User: Which surface of the target, a peroxiredoxin family protein from Cytophagales, does this 80-residue minibinder cover?

Target: MLADKRKITIHRRGQANVDGQTIQLSELKGKYTLIEFWASWCGPCRAFNPELVELYNDQGFEILGVSLDSNKEKWEKAIEKDGLTWPNVSDLKGDNNEAAMIYGVRDIPDNFLIDENGIIIDRFIRGEKLQMRLKQLFNEKDGL

Starting binder: DRMEEVYRAVRSALTEYFGEVELEEPEEMGRPPGYLFQFSAEGRKRPLLVYPKPEDTQESIKRKILAAVAASPPNAPLTV

In silico complex, binder last:
Amino acid sequence: MLADKRKITIHRRGQANVDGQTIQLSELKGKYTLIEFWASWCGPCRAFNPELVELYNDQGFEILGVSLDSNKEKWEKAIEKDGLTWPNVSDLKGDNNEAAMIYGVRDIPDNFLIDENGIIIDRFIRGEKLQMRLKQLFNEKDGL
Amino acid sequence: DRMEEVYRAVRSALTEYFGEVELEEPEEMGRPPGYLFQFSAEGRKRPLLVYPKPEDTQESIKRKILAAVAASPPNAPLTV
């Protein structure tokens, strides 16, 4: 557990998906949500997307993608190419993405795993560690 | 050009290791500059991310790829 558990501050306006619809974090209703900061130009982000897609399809957690792209067309193409079916938003401000600034994200990939109350329970977690963490969290809820 | 040189090294390495492979055209990545390949071998599609250094040749890139594939689990992304 993190020693200093903070609640994620929800951006009141949210950011828009590729269709221009504003999505706020508060609209996601799952027990656990991964806030995934990425960009179409980020090699490591793109290389890990296939694993994240498989995990998303196998586990009952939510993902909110927040892109540090500044070019909408490249962002849209990367979502399609990588098969990202979860909500994905951006303000198209690149490194000045307002959500990234609020959460202190300076380098990508980066992410936050939050519980249903918005409490950060892990950061920068992926691959096998994320899979094991989710199994642990869901077993604790089911077994208790 | 540099992308074509990297592509040939990747194709040569993957063909030598797996035999038959399907290799997609790469995407250029930034910060740092690199090339993202998607390839299919042994019934699995895998990403391969290549960051060539200025001193790399086709042969040095090929050797790095062969070593990485040999050392990696089959479902893991590859970076060289």

Model: Its strands and loops cover the target's loop residue Trp41, the helical stretch from Gly43 through Arg46 to Phe48, and nearby Lys81 and Asp95. All structures and binding effects here are computed, not measured. Each design is compared with the parent, the best binder so far.

User: The binder's Glu5, in the first helix, has no steady target contact, while Met29, on the first strand, rests against the target's Trp41, Gly43 and Arg46. Where does Glu5Arg/Met29Phe stand relative to the parent?

Model: Far behind in predicted binding. No reliable bound arrangement emerges, so contacts cannot show which substitution is responsible.

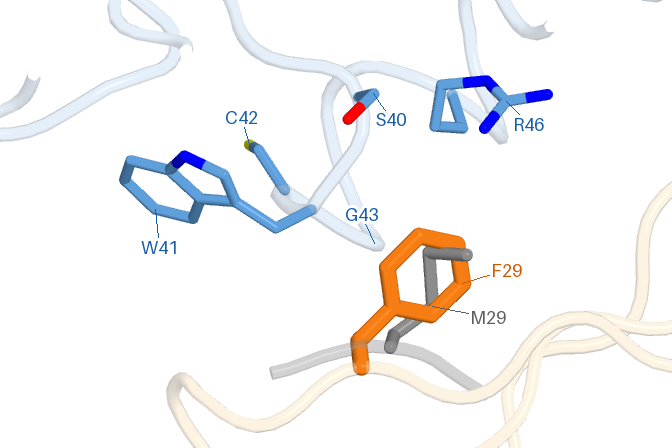
Met29Phe beside the target's Trp41, Gly43 and Arg46, with the old side chain gray, the new one orange and target residues blue. Here and below, any dashes link polar atoms that lie close in one sampled model; a bond that most other predictions lack is treated as absent in the text.

User: The binder's Glu27, on the same strand, forms a salt bridge with the target's Arg46 and leans on Lys81. Which way does Glu27Asp shift affinity?

Model: Downward, as predicted. Aspartate bridges to both target residues, but the binder's Glu24 loses its bridge to Lys81. That trade may be unfavorable in this parent.

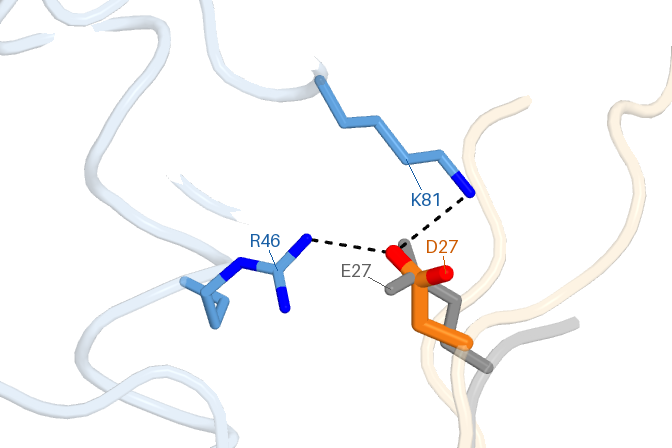
Glu27Asp with the target's Arg46 and Lys81.

User: The binder's loop residue Gly30 shares a backbone hydrogen bond with the target's Trp41. Gln38, on the second strand, and Gln58, in the second helix, make no steady contact. Would Gly30Glu/Gln38Tyr/Gln58Arg bind weaker or stronger?

Model: Stronger, the prediction says, and it becomes the parent. Glu30 keeps the backbone bond and adds packing on Trp41. Tyr38 lies against the target's Lys81 and hydrogen-bonds to Asp82, while Arg58 stays clear. Binder Met29 loses touch with Arg46. The new contacts plausibly help, but the credit cannot be divided.

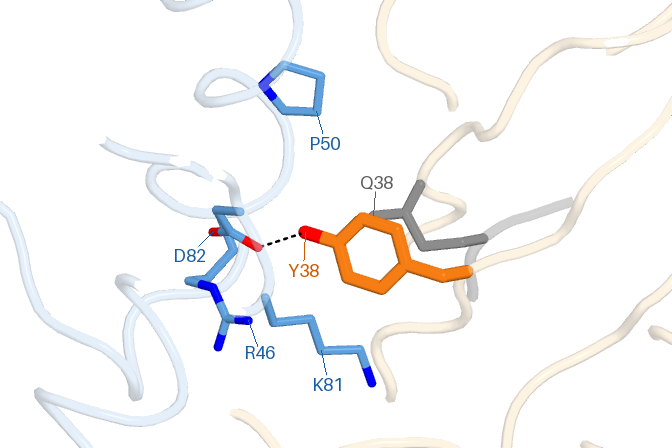
Gln38Tyr with the target's Arg46, Pro50, Lys81 and Asp82.

User: The binder's Met29 now sits on the target's Trp41 and Gly43. How does Met29Val compare with the parent?

Model: It is predicted to fall far behind, with no dependable pose. Valine is shorter and branches near the backbone, which might fit poorly in this setting, but no contacts are available to confirm that.

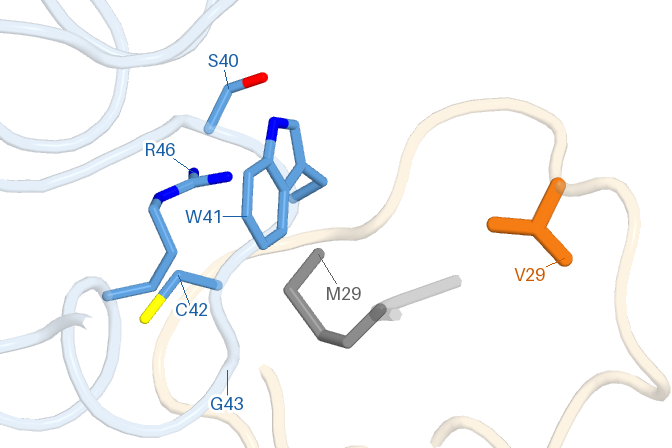
Met29Val laid onto the parent's pose, near the target's Trp41, Gly43 and Arg46.

User: The binder's Glu30 meets the target's Trp41 through both backbone bonding and packing. In which direction does Glu30Leu move affinity?

Model: Neither; predicted affinity is about unchanged, and the parent stays. Leucine preserves both interactions, suggesting that the negative charge is dispensable.

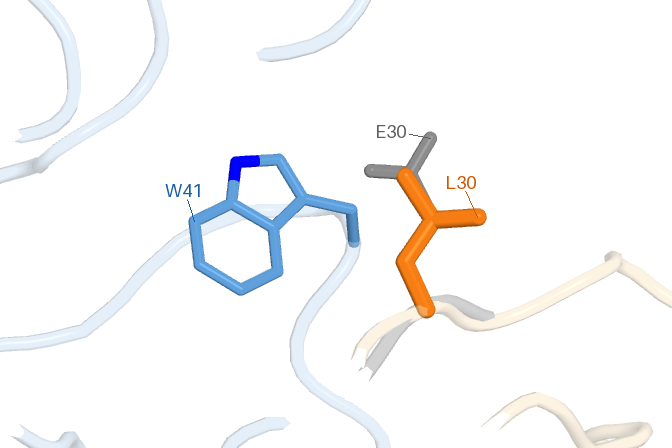
Glu30Leu beside the target's Trp41.

User: With binder Glu30 on the target's Trp41, and Tyr38 on Lys81 and Asp82, is Glu30Gly/Tyr38Gln weaker or stronger?

Model: Weaker, by prediction. Gly30 retains only the backbone bond, and Gln38 just grazes the target's Pro50. This design keeps Arg58, so the earlier gain probably depends on position 30, position 38 or both.

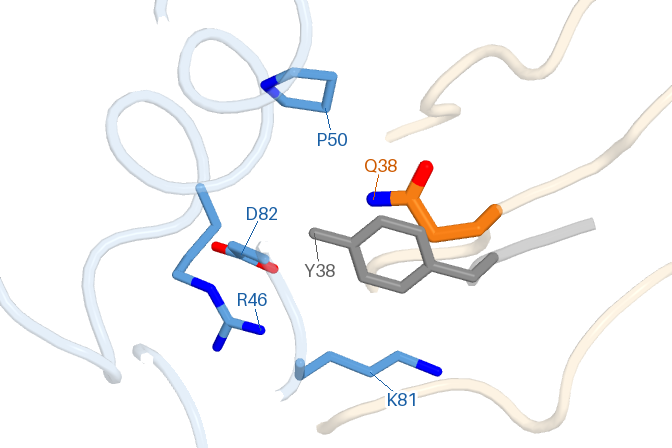
Tyr38Gln with the target's Arg46, Pro50, Lys81 and Asp82.

User: The binder's Pro47, on the third strand, contacts the target's Ala47 and Pro50. Where does Pro47Ala land against the parent?

Model: Ahead in predicted binding, so it is the new parent. The alanine touches only the target's Ala47, but binder Tyr38 gains packing on Arg46 and Pro50, and Glu27 on Lys81. Removing the rigid ring may let the neighboring strands settle closer.

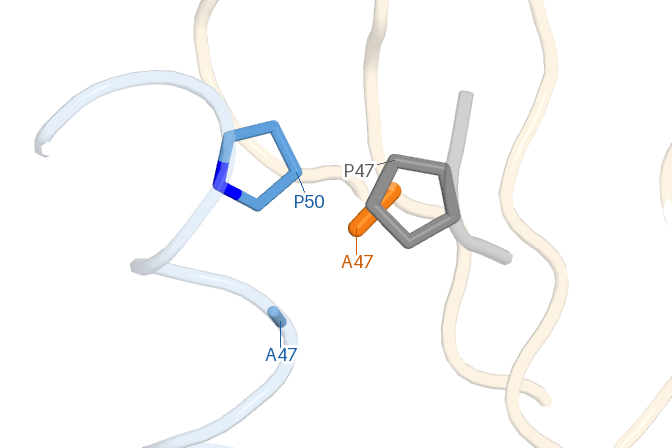
Binder Pro47Ala with the target's Ala47 and Pro50.

User: The binder's Glu27 now has salt bridges to the target's Arg46 and Lys81. What does Glu27Pro do to affinity?

Model: Predicted affinity drops sharply. Proline hardly reaches either residue, and further along, binder Met29 leaves Gly43 and Arg31 loses its bridge to Asp95. Proline lacks both the charge and a backbone amide hydrogen, so it probably disturbs the strand as well as removing the bridges.

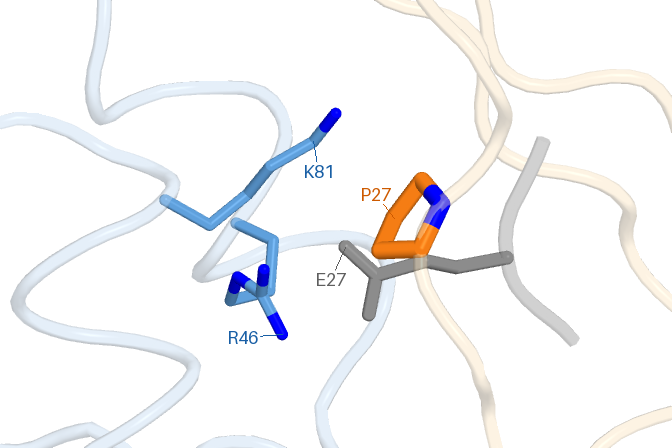
Glu27Pro with the target's Arg46 and Lys81.

User: The binder's Arg44, on the third strand, forms a salt bridge with the target's Glu54. Would Arg44His bind less tightly or more?

Model: Probably neither; the predictions are roughly equal, and the parent is retained. Histidine hydrogen-bonds to Glu54, so a polar partner seems sufficient there.

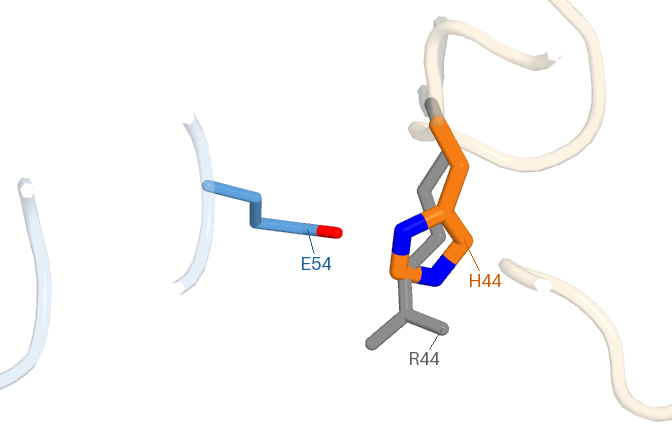
Arg44His with the target's Glu54.

User: Binder Glu27 pairs with the target's Arg46 and Lys81, and the loop residue Tyr51 brushes Gly43 and Pro44. How does Glu27Thr/Tyr51Met stand?

Model: Behind the parent in predicted binding. Thr27 offers only a hydrogen bond to Lys81, and Met51 has no steady contact. Losing both salt bridges is a likely cause, though the tyrosine's removal may contribute.

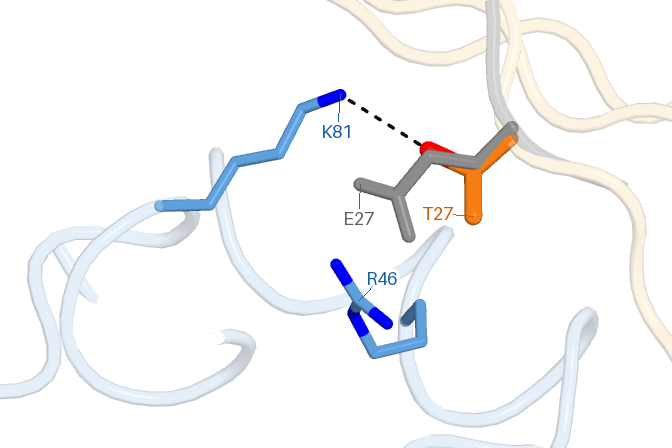
Glu27Thr with the target's Arg46 and Lys81.

User: The binder's Pro77, in a loop, rests on the target's Ala47, and Glu27 still holds its two bridges. Which way does Glu27Pro/Pro77Arg push affinity?

Model: Steeply downward in the prediction, leaving no trustworthy pose. Glu27Pro alone is already very damaging, so this says little about arginine at 77.

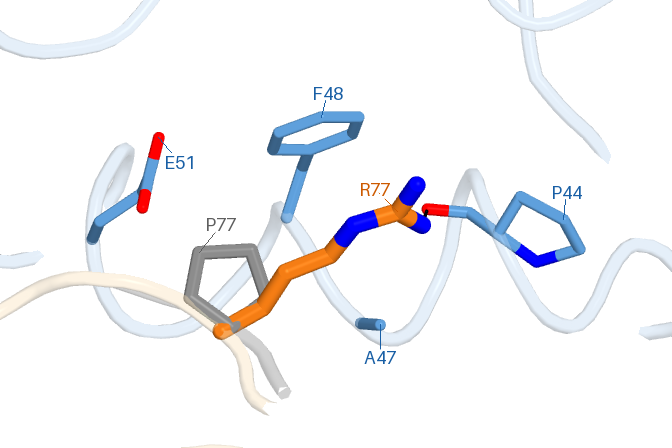
Pro77Arg with the target's Pro44, Ala47, Phe48 and Glu51.

User: The binder's loop residue Glu24 skims the target's Lys81, and Glu27 bridges to Arg46 and Lys81. Lys45, on the third strand, contacts Pro50 and hydrogen-bonds to Lys81's backbone. Is Glu24Arg/Glu27Ala/Lys45Asn weaker or stronger?

Model: Much weaker, as modelled, and the binder finds no convincing placement. Removing two acids and adding an arginine near a positive patch is plausibly unfavorable, but no single substitution can be blamed.

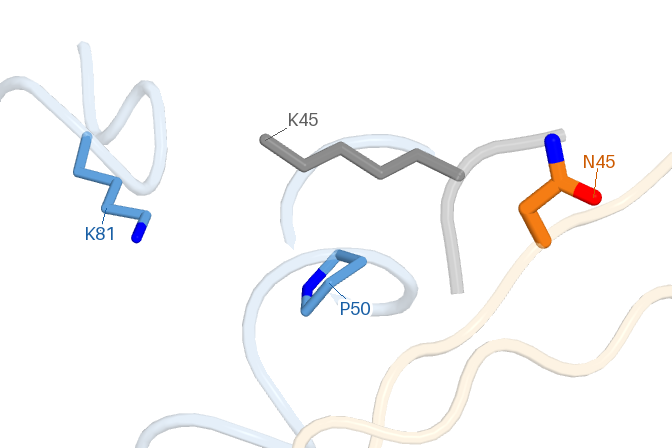
Lys45Asn laid onto the parent's pose, near the target's Pro50 and Lys81.

User: Binder Met29 still lies on the target's Trp41 and Gly43. Where does Met29Phe alone stand relative to the parent?

Model: Behind, according to the prediction. Phenylalanine keeps both contacts, but binder Arg31 loses Trp41 and Asp95, and Lys45 loses its bond to Lys81. The bulky ring may displace the adjoining loop.

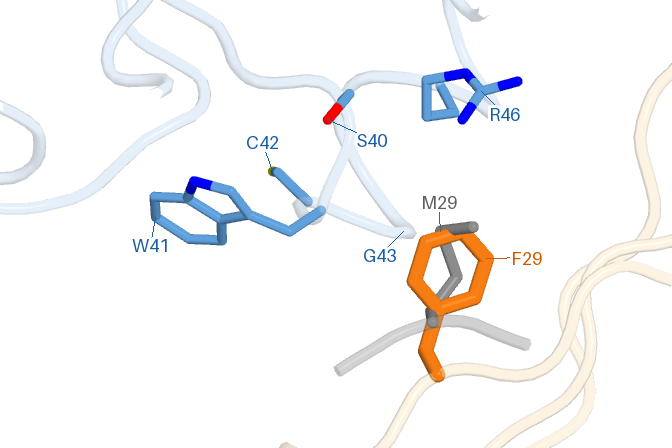
Met29Phe with the target's Trp41, Gly43 and Arg46.

User: The binder's Tyr38 touches the target's Arg46, Pro50, Lys81 and Asp82, hydrogen-bonding to Asp82 and the backbone of Arg46. How does Tyr38Arg shift affinity?

Model: Downward, in the prediction. Arginine gains a salt bridge to Asp82 but brings positive charge close to Arg46, and binder Glu27 loses its bridge to Lys81. This mixed-charge site seems to suit a neutral ring with a hydroxyl better.

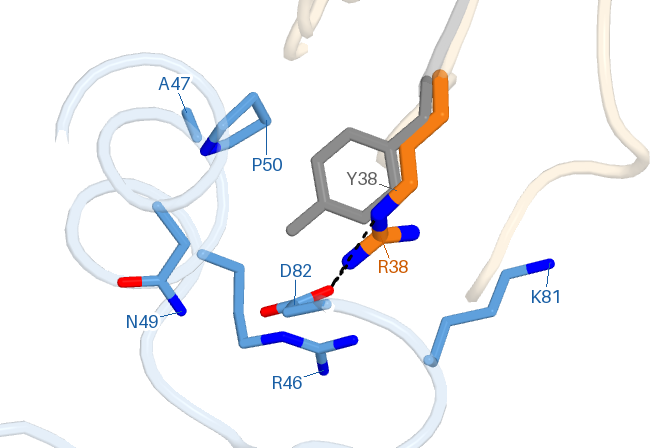
Tyr38Arg with the target's Arg46, Pro50, Lys81 and Asp82.

User: Binder Glu27 bridges to the target's Arg46 and Lys81, while Met29 covers Trp41 and Gly43. Would Glu27Asp/Met29Val bind weaker or stronger?

Model: Stronger, as computed, and it becomes the parent. Asp27 keeps both bridges and packs against both partners, while Val29 keeps Trp41 and Gly43. Each substitution alone lowers predicted binding in an earlier parent, and the contacts do not explain the reversal. Two shorter side chains may fit well together, or the intervening changes, such as Pro47Ala, may matter.

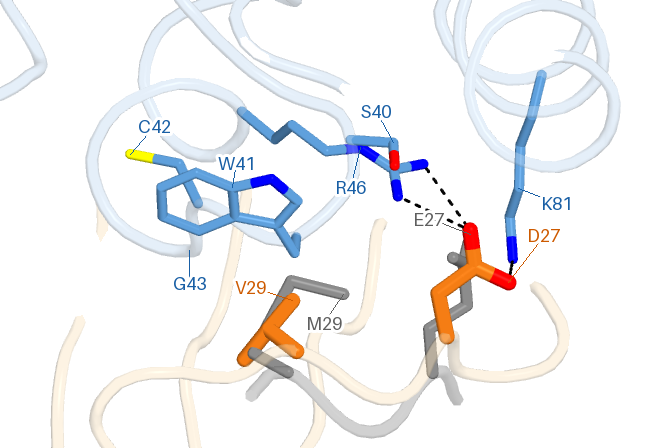
Glu27Asp/Met29Val with the target's Trp41, Gly43, Arg46 and Lys81.

User: Binder Val29 contacts the target's Trp41 and Gly43, and Tyr38 rests on Pro50 and hydrogen-bonds to Asp82 and Arg46's backbone. How does Val29Met/Tyr38Asp compare with the parent?

Model: It trails far behind in predicted binding. Asp38 puts negative charge beside the target's Asp82, Met29 touches only Gly43, and binder Glu30 loses its backbone bond to Trp41. Repulsion and the missing ring are likely contributors, though the substitutions are not separated.

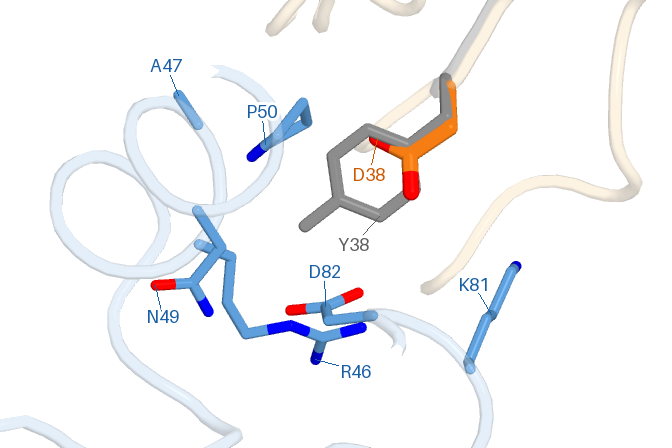
Tyr38Asp with the target's Arg46, Pro50, Lys81 and Asp82.

User: Which design is best overall?

Model: The one carrying Glu27Asp/Met29Val/Gly30Glu/Gln38Tyr/Pro47Ala/Gln58Arg, which is predicted to bind far better than the start, with a confidently modelled interface.

Final binder: DRMEEVYRAVRSALTEYFGEVELEEPDEVERPPGYLFYFSAEGRKRALLVYPKPEDTRESIKRKILAAVAASPPNAPLTV

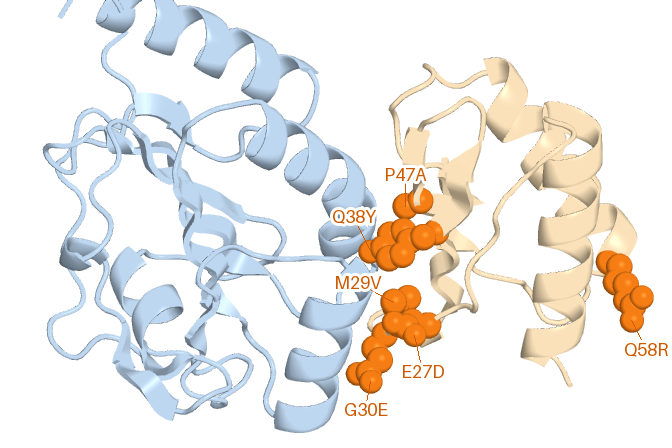
The whole final complex, with the target pale blue, the binder pale orange and side chains that differ from the start as orange spheres.

User: What does this target want from a binder?

Model: The predictions favor an acid at binder position 27, facing the target's Arg46 and Lys81, and a nonpolar side chain at 29, against Trp41 and Gly43. Aspartate with valine does best, though only as a pair in the later parent. Position 30 bonds to Trp41 through its backbone and accepts glutamate or leucine. Tyrosine is favored at 38, reaching Pro50 and Asp82, and alanine over proline at 47.

Binder Arg31 on Trp41 and Asp95, Leu36 on Arg46, Lys45 on Pro50, and Leu49 and Pro77 around the target's Ala47 also support the modelled interface, though none is varied alone. At 44, either arginine or histidine can meet the target's Glu54.

The predictions argue against proline or loss of the acid at 27, phenylalanine at 29, and a charge of either sign in place of Tyr38.